Researcher: The target is a reverse transcriptase zinc-binding domain-containing protein from Nicotiana.

Target sequence: MVGELRKVTWESIMYGNEARPKAVFITWLQQQDRLLTATRLESWGIQVENNCVMCKEVAETRDHLFAECAVGRQVWKKLMQWLQITWVNMSTWNQMQQWIEQNRKGKTVKANLVKMMFTEYVYAIWIERNNRLFAHKDNTCESMAREIAYSCHVRANSTTRLILQKYRFP

Starting minibinder: MKKKKKKKKDDLAELIIKELLKDFKEFMKYFKSSNHDFSDLDKDEEADEAFEELKFSIMMLKRSLQ

A model of the two together, with the target as the first chain:
Amino acid sequence: MVGELRKVTWESIMYGNEARPKAVFITWLQQQDRLLTATRLESWGIQVENNCVMCKEVAETRDHLFAECAVGRQVWKKLMQWLQITWVNMSTWNQMQQWIEQNRKGKTVKANLVKMMFTEYVYAIWIERNNRLFAHKDNTCESMAREIAYSCHVRANSTTRLILQKYRFP
Amino acid sequence: MKKKKKKKKDDLAELIIKELLKDFKEFMKYFKSSNHDFSDLDKDEEADEAFEELKFSIMMLKRSLQ
């Protein structure tokens, strides 16, 4: 049962992913823990304020920013509600990654949607982090979730778009 | 001493940006090969936007440390 623990998980993000190319690139980096979070910058010897700009409670790591932070968790919860997927308590990055891997298996419309939605979620979180850090602009979790859903709708192929219309995100 | 510490930070930031550029070029090659019909990928403003946003964030962090 360990074959799917190979390093190929980030390669599958590339294939058949209908998300915007910029979101795919950011997610490709995120999957490899190569985004320049504060803790990664510190590992390079650059001294930075390392508190997460989203929640201001703990150090900014890849795992915290995308899975453990209350802000990101609320955005993800709203996306689950939009797609009428029962909320699963995912409190760590490993749990979130495992859920994504399980739910993007196969060639169903739902599996493709989960991949696209995760990709646009990663991008939205990274952009919001940068906005709060450098541009002094804060978006609400509701606004972020709405933008992610809109991006999925705009990017989706005709088959996936028909399914998305049934959920009617505003 | 102060000047030496600042030059070290500038050198590291430039190294990080150089590594990011390598990552972007690798991504674009891989992205082209895994998606058909991207002969005009150099014109894809969205991938370029993501790279420039990352570069900008590095430069802003470098600036805030000075």

Modeller: All structures and binding outcomes here come from computer prediction, not from measurement.

Researcher: Take F27I/L54V/F56V. The binder's Phe27 rests against target Met14, Val24, Phe25 and Trp28, its Leu54 meets target Phe25, Ile26 and Trp126, and its Phe56 has no lasting partner. Better, worse or a tie?

Modeller: Far worse in the prediction, with no reliable placement on the target. Smaller, branched side chains probably underfill the hydrophobic interface. The start remains the working design.

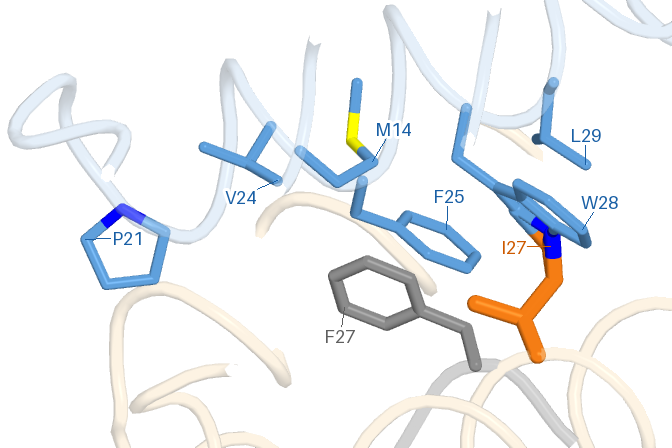
F27I beside target Met14, Val24, Phe25 and Trp28, with the old side chain gray, the new one orange and target residues blue. Each close-up shows one of several predicted models, with close polar atoms joined by dashes; the description keeps to bonds found in a majority of the models.

Researcher: What is the net effect of L12M/L15M/F27H? Binder Leu12 touches target Ile46, Leu15 has no regular contact, and Phe27 is in the same patch.

Modeller: A large predicted loss, again without a dependable docking position. Histidine keeps a ring but is smaller and more polar, which may suit that greasy patch poorly.

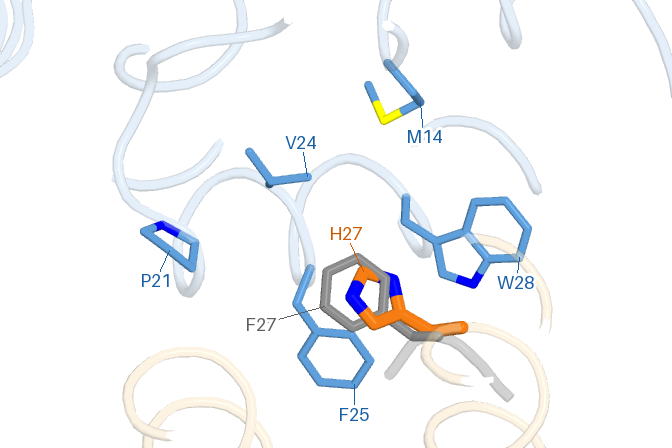
F27H with target Met14, Val24, Phe25 and Trp28.

Researcher: Does E45D/A50M outperform the working design? On the binder's second helix, Glu45 has no steady partner, while Ala50 faces target Lys22, Phe25 and Ile26.

Modeller: It is predicted to, and becomes the working design. The binder repositions, with Met50 against target Pro21 and Asp45 still unengaged. Binder Met60 reaches target Asn130 and binder Leu61 reaches target Leu36, while Leu54 loses its partners. The longer methionine may reseat the helix, though the edits aren't separated.

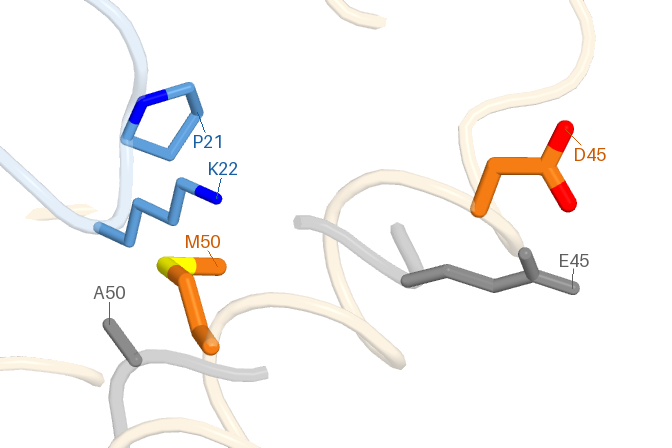
A50M and E45D near target Pro21 and Lys22, with the old binder overlaid on the new pose.

Researcher: Does Y30E/F31Y/E53N enhance binding? Binder Tyr30 touches target Trp10, and Phe31 touches target Met14 and Pro21. Binder Glu53 lies against target Lys22, Ile26 and Tyr123, hydrogen-bonding to the last.

Modeller: No, predicted binding is about the same, so nothing is kept. Glu30 meets target Met14, Tyr31 retains target Pro21, and Asn53 retains only target Ile26. A new salt bridge from binder Asp40 to target Arg155 may offset the lost hydrogen bond.

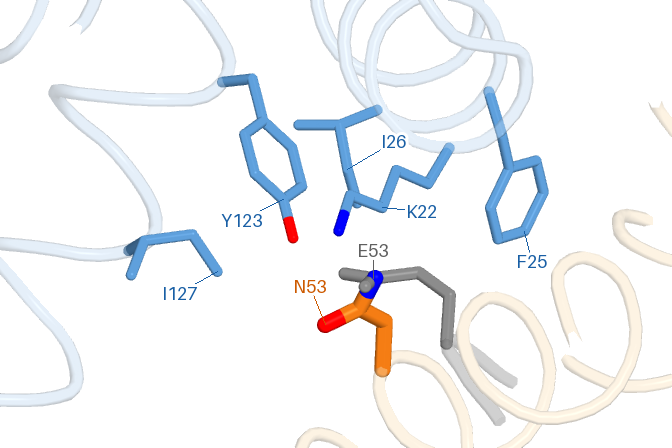
E53N with target Lys22, Phe25, Ile26 and Tyr123.

Researcher: Could E19N/F27L/F56Y weaken the interaction? Binder Glu19 grazes target Trp44, Phe27 occupies its patch, and Phe56 now touches target Asn130.

Modeller: Yes, severely, according to the prediction, which finds no trustworthy arrangement. Leucine is hydrophobic but lacks the flat ring that probably fits between target Phe25 and Trp28. The other edits could contribute.

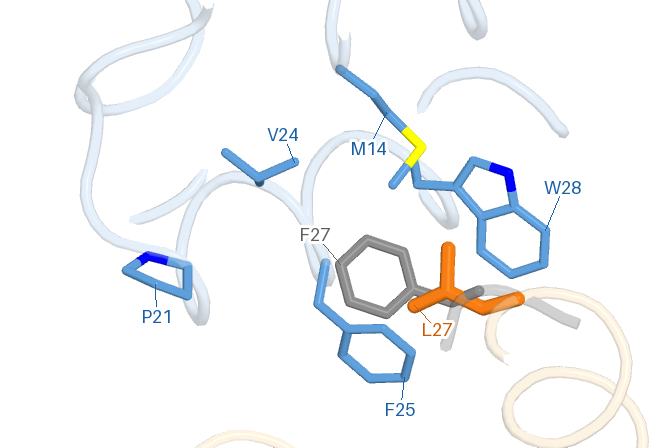
F27L with target Met14, Val24, Phe25 and Trp28.

Researcher: How would you tag D23A/E26D/F31Y? Binder Asp23 and Glu26 both form salt bridges with target Arg34 and touch target Trp28, with Asp23 also against target Leu29. Binder Phe31 meets target Met14 and Pro21.

Modeller: Worse, as modelled. Asp26 and Tyr31 preserve their contacts, but Ala23 only skims its neighbours. Losing its charge is the likeliest cause, even though binder Glu19 picks up a bridge to target Arg34.

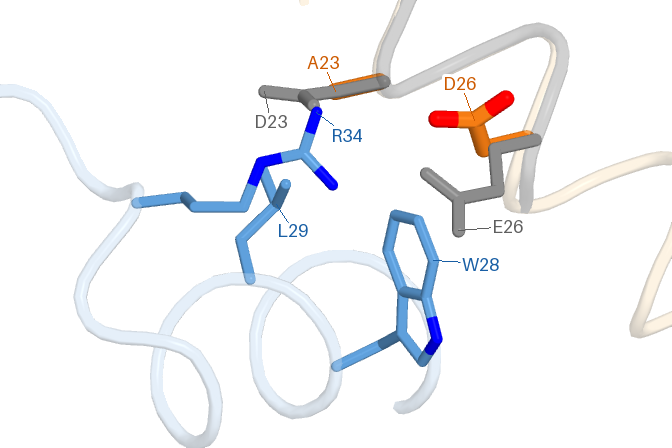
D23A and E26D with target Trp28, Leu29 and Arg34.

Researcher: What does L15Y/I16M/F31L do overall? Binder Leu15 is unengaged, Ile16 sits against target Leu36 and Trp44, and Phe31 against target Met14 and Pro21.

Modeller: It gives a computed net loss. Tyr15 reaches target Trp44 and Met16 keeps both partners, but Leu31 disengages. The binder moves, and its Phe27 leaves target Met14. A ring at position 31 may help hold that end down.

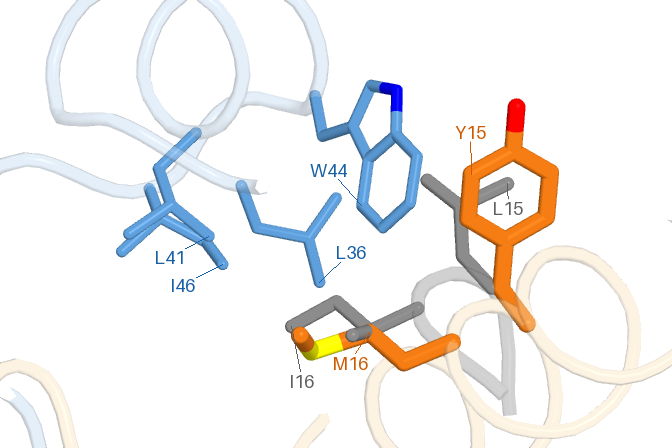
I16M and L15Y near target Leu36, Leu41, Trp44 and Ile46, with the old binder overlaid on the new pose.

Researcher: Would F27L/F56Y beat the working design? Binder Phe27 is in the patch around target Phe25 and Trp28, and Phe56 touches target Asn130.

Modeller: No, it is predicted to fall far short, with no credible bound position. So the earlier collapse doesn't require E19N. The missing ring at position 27 remains my suspect, although Tyr56 isn't cleared.

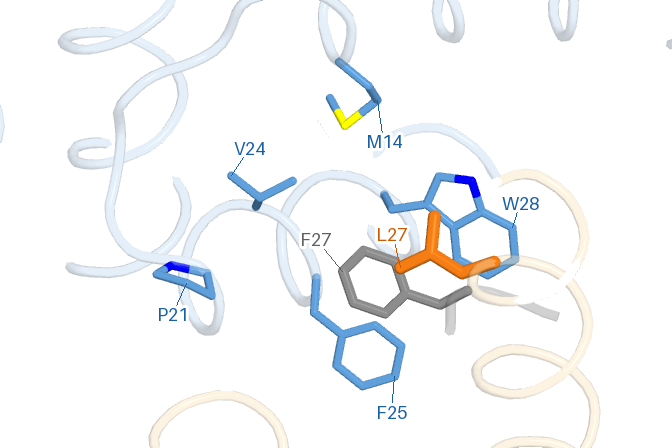
F27L among target Met14, Pro21, Val24, Phe25 and Trp28.

Researcher: Is binding enhanced by L20T/L61R/S64Y? Binder Leu20 brushes target Leu29, Leu61 rests on target Leu36, and Ser64 lightly meets target Leu41, Val48 and Phe134.

Modeller: No, predicted binding drops. Tyr64 settles against target Val48, but Thr20 only grazes target Leu36, Arg61 finds no stable partner, and the binder slides. A charged arginine probably suits this hydrophobic stretch badly.

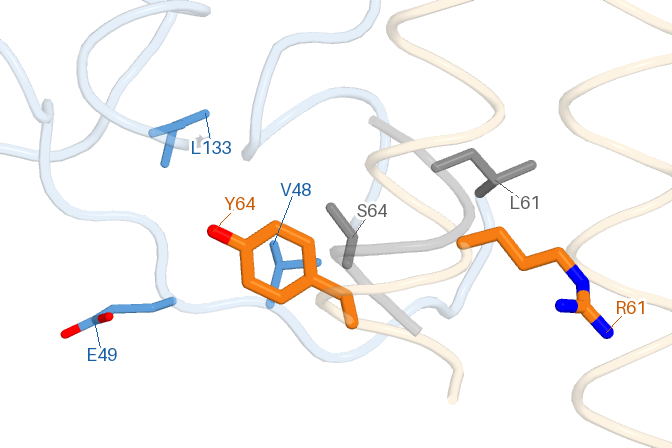
S64Y and L61R near target Val48, Glu49 and Leu133, with the old binder overlaid on the new pose.

Researcher: Might F27Y/M50N/R63L weaken it? Binder Phe27 has its usual partners, Met50 touches target Pro21, and Arg63 lies against target Phe134, hydrogen-bonding to its backbone.

Modeller: Yes, the predicted weakening is large, and no placement is convincing. Tyrosine adds a hydroxyl to a nonpolar site, asparagine gives up hydrophobic bulk, and a leucine side chain cannot hydrogen-bond. Any of these could matter.

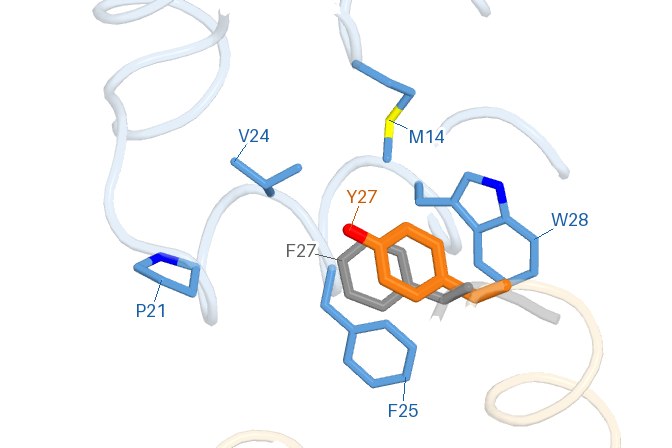
F27Y with target Met14, Val24, Phe25 and Trp28.

Researcher: Better, worse or tied for E19R/F24A/E46Q? Binder Glu19 skims target Trp44, Phe24 touches target Phe25, and Glu46 touches target Pro21 while forming a salt bridge with target Arg155.

Modeller: The prediction is worse. Arg19 lies against target Trp44 and Ala24 still reaches target Phe25, but Gln46 loses both partners. Reduced bulk at 24, or losing contact altogether at 46, may outweigh the gain.

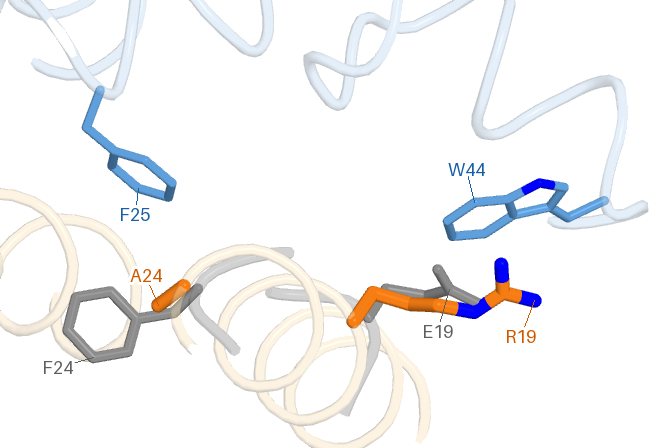
E19R and F24A near target Phe25 and Trp44, with the old binder overlaid on the new pose.

Researcher: And the net effect of Y30L/E49Q? Binder Tyr30 touches target Trp10, and Glu49 just reaches target Lys22.

Modeller: Essentially none is predicted, so the working design stands. Leu30 meets target Met14 and Trp28, and Gln49 sits closer against target Lys22. Position 30 seems not to need a ring.

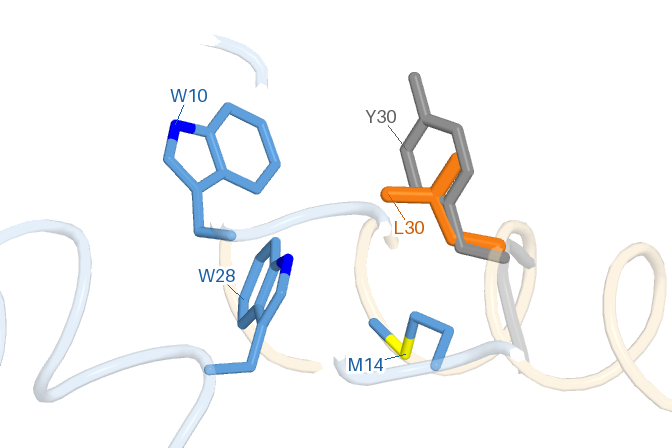
Y30L with target Trp10, Met14 and Trp28.

Researcher: Does L15K/E19T/Y30D come out ahead? Binder Leu15 has no steady contact, Glu19 grazes target Trp44, and Tyr30 touches target Trp10.

Modeller: Yes, in the prediction, and it becomes the working design. Lys15 and Thr19 lightly touch target Trp44, Asp30 meets target Met14, and binder Met50 gains target Phe25. Other contacts disappear, including binder Arg63's hydrogen bond, so the contacts don't readily explain the gain.

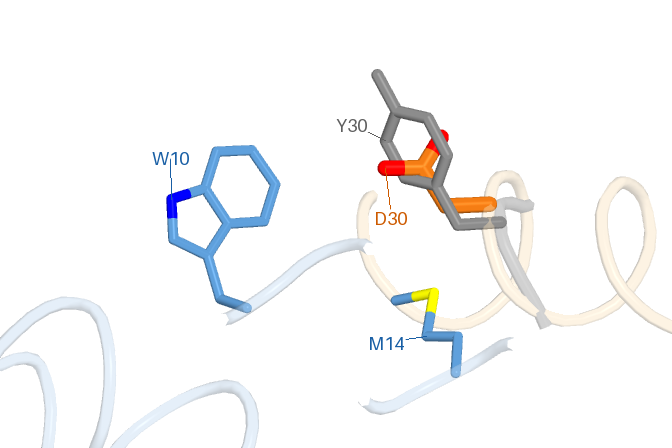
Y30D with target Trp10 and Met14.

Researcher: Does D23A/S34A/E53N improve binding? Binder Asp23 touches target Leu29 and pairs with target Arg34. Binder Ser34 meets target Tyr15, and Glu53 lies against target Phe25 and Tyr123, hydrogen-bonding to the tyrosine.

Modeller: No, modelled binding is reduced. Ala34 touches target Met14 and Tyr15, but Ala23 loses the salt bridge and Asn53 disengages. E53N appeared in an earlier tie, whereas both D23A variants decline, which points tentatively to the aspartate.

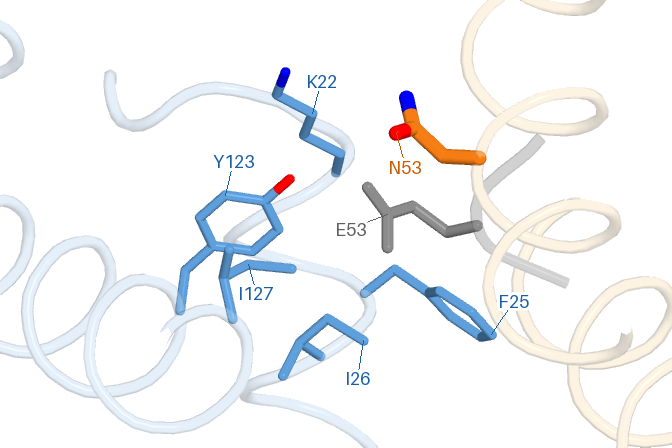
E53N with target Lys22, Phe25, Ile26 and Tyr123.

Researcher: Could F27Y/R63Q loosen the complex? Binder Phe27 still contacts target Met14, Val24, Phe25 and Trp28, and Arg63 rests on target Phe134.

Modeller: Yes, predicted binding is far weaker, and the binder docks differently. Tyr27 faces target Trp10, Glu11, Met14 and Trp28, away from Val24 and Phe25, while Gln63 has no lasting contact. The original site may have no room for a hydroxyl, though both tyrosine variants also replace Arg63.

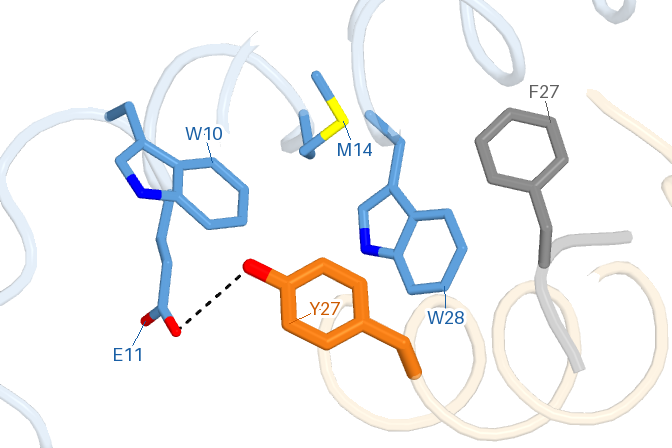
F27Y near target Trp10, Glu11, Met14 and Trp28, with the old binder overlaid on the new pose.

Researcher: Where does K15R/F24Y/E53D fall? Binder Lys15 brushes target Trp44, Phe24 meets target Phe25, and Glu53 touches target Phe25 and hydrogen-bonds to target Tyr123.

Modeller: A predicted tie, so it isn't adopted. Arg15 leans on target Trp44, Tyr24 keeps target Phe25, and Asp53 keeps the hydrogen bond while reaching target Trp126, Ile127 and Asn130. Binder Ile16 and Leu20 leave target Leu36, perhaps cancelling those gains.

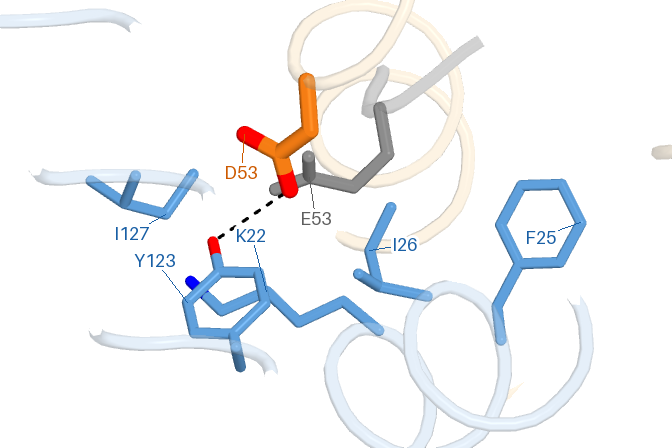
E53D with target Phe25, Ile26, Tyr123 and Ile127.

Researcher: What is the balance for E26D/E46V/F56N? Binder Glu26 touches target Trp28 and pairs with target Arg34, Glu46 touches target Pro21, and Phe56 touches target Asn130.

Modeller: A net gain is predicted, making this the working design. Asp26 preserves both interactions, Val46 meets target Pro21 and Phe25, and Asn56 meets target Phe134. Binder Asp30 also hydrogen-bonds to target Trp28. Valine plausibly suits those nonpolar rings better than glutamate, but no edit is isolated.

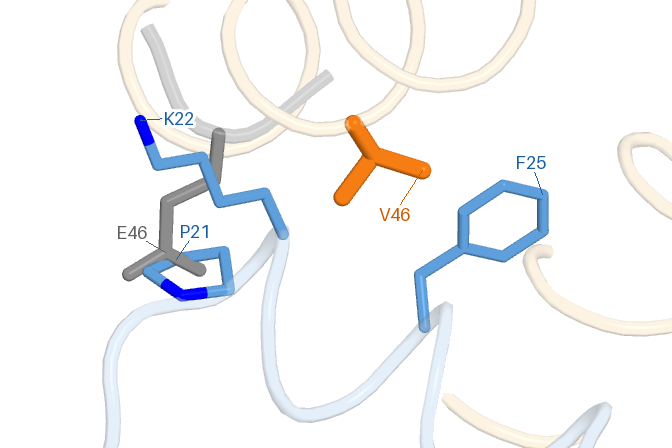
E46V near target Pro21, Lys22 and Phe25, with the old binder overlaid on the new pose.

Researcher: Does S34A/E49Q outperform it? Binder Ser34 skims target Met14 and Tyr15. Binder Glu49 now lies against target Lys22, Phe25, Ile26 and Tyr123, hydrogen-bonding to the tyrosine.

Modeller: No, it underperforms in the prediction. The binder shifts, Ala34 presses closer to the same partners, and Gln49 moves to target Pro21 and Lys22, bonding to the lysine's backbone. E49Q may cost more now that Glu49 is engaged, although S34A also appeared in an earlier loss.

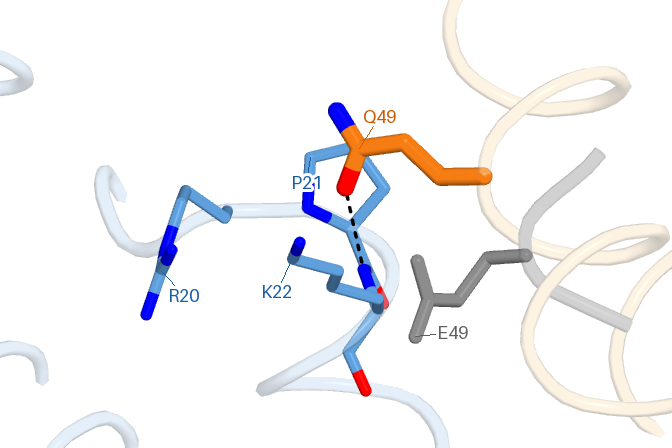
E49Q near target Arg20, Pro21 and Lys22, with the old binder overlaid on the new pose.

Researcher: Does D23W/S64L strengthen binding? Binder Asp23 touches target Leu29 and forms its salt bridge with target Arg34, while Ser64 meets target Ile46 and Gln47.

Modeller: No, it is predicted to weaken it. Trp23 lies against target Arg34, Arg40 and Trp44, and Leu64 against target Val48 and Phe134. The binder moves, drawing its Lys15 and Thr19 off target Trp44. Added bulk apparently doesn't replace the charge pair.

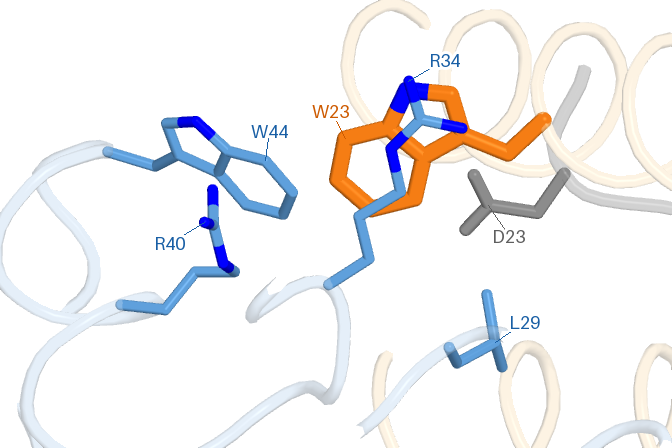
D23W with target Leu29, Arg34, Arg40 and Trp44.

Researcher: Which design is best overall?

Modeller: The one carrying L15K/E19T/E26D/Y30D/E45D/E46V/A50M/F56N. It is predicted to bind far better than the start, with a confidently modelled interface.

Final sequence: MKKKKKKKKDDLAEKIIKTLLKDFKDFMKDFKSSNHDFSDLDKDDVADEMFEELKNSIMMLKRSLQ

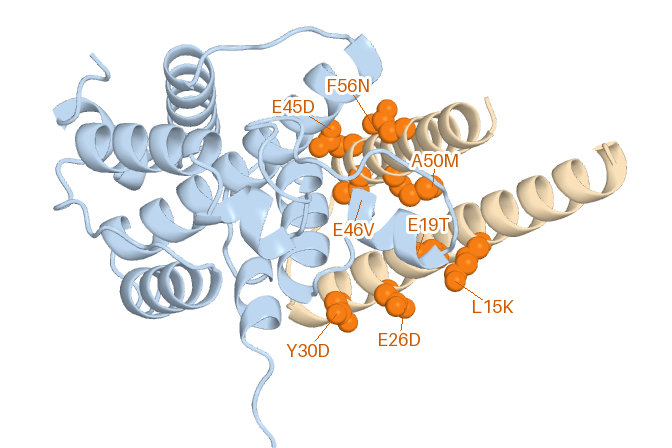
The whole final complex, with the target pale blue, the binder pale orange and side chains that differ from the start as orange spheres.

Researcher: What does this target want from a binder?

Modeller: The predictions favor phenylalanine at binder position 27, against target Met14, Val24, Phe25 and Trp28. Every variant replacing it fares far worse, though always alongside other edits. They also favor acids at binder positions 23 and 26 for target Arg34, and a ring at 31 near target Met14. Binder Leu12, Lys15, Ile16 and Thr19 gather around target Trp44, while position 30 tolerates varied side chains.

On the second helix, they favor hydrophobic side chains at 46 and 50 against target Phe25, and glutamates at 49 and 53 to hydrogen-bond with target Tyr123 and Trp126. Binder Met60 and Leu61 cover the hydrophobic stretch around target Leu41, Ile46 and Val48, and binder Arg63 rests on target Phe134.

They argue against swapping Phe27 even for a close relative, removing the charge at 23, or putting arginine at 61. New contacts alone are a poor guide, since several variants gain them and still lose predicted binding.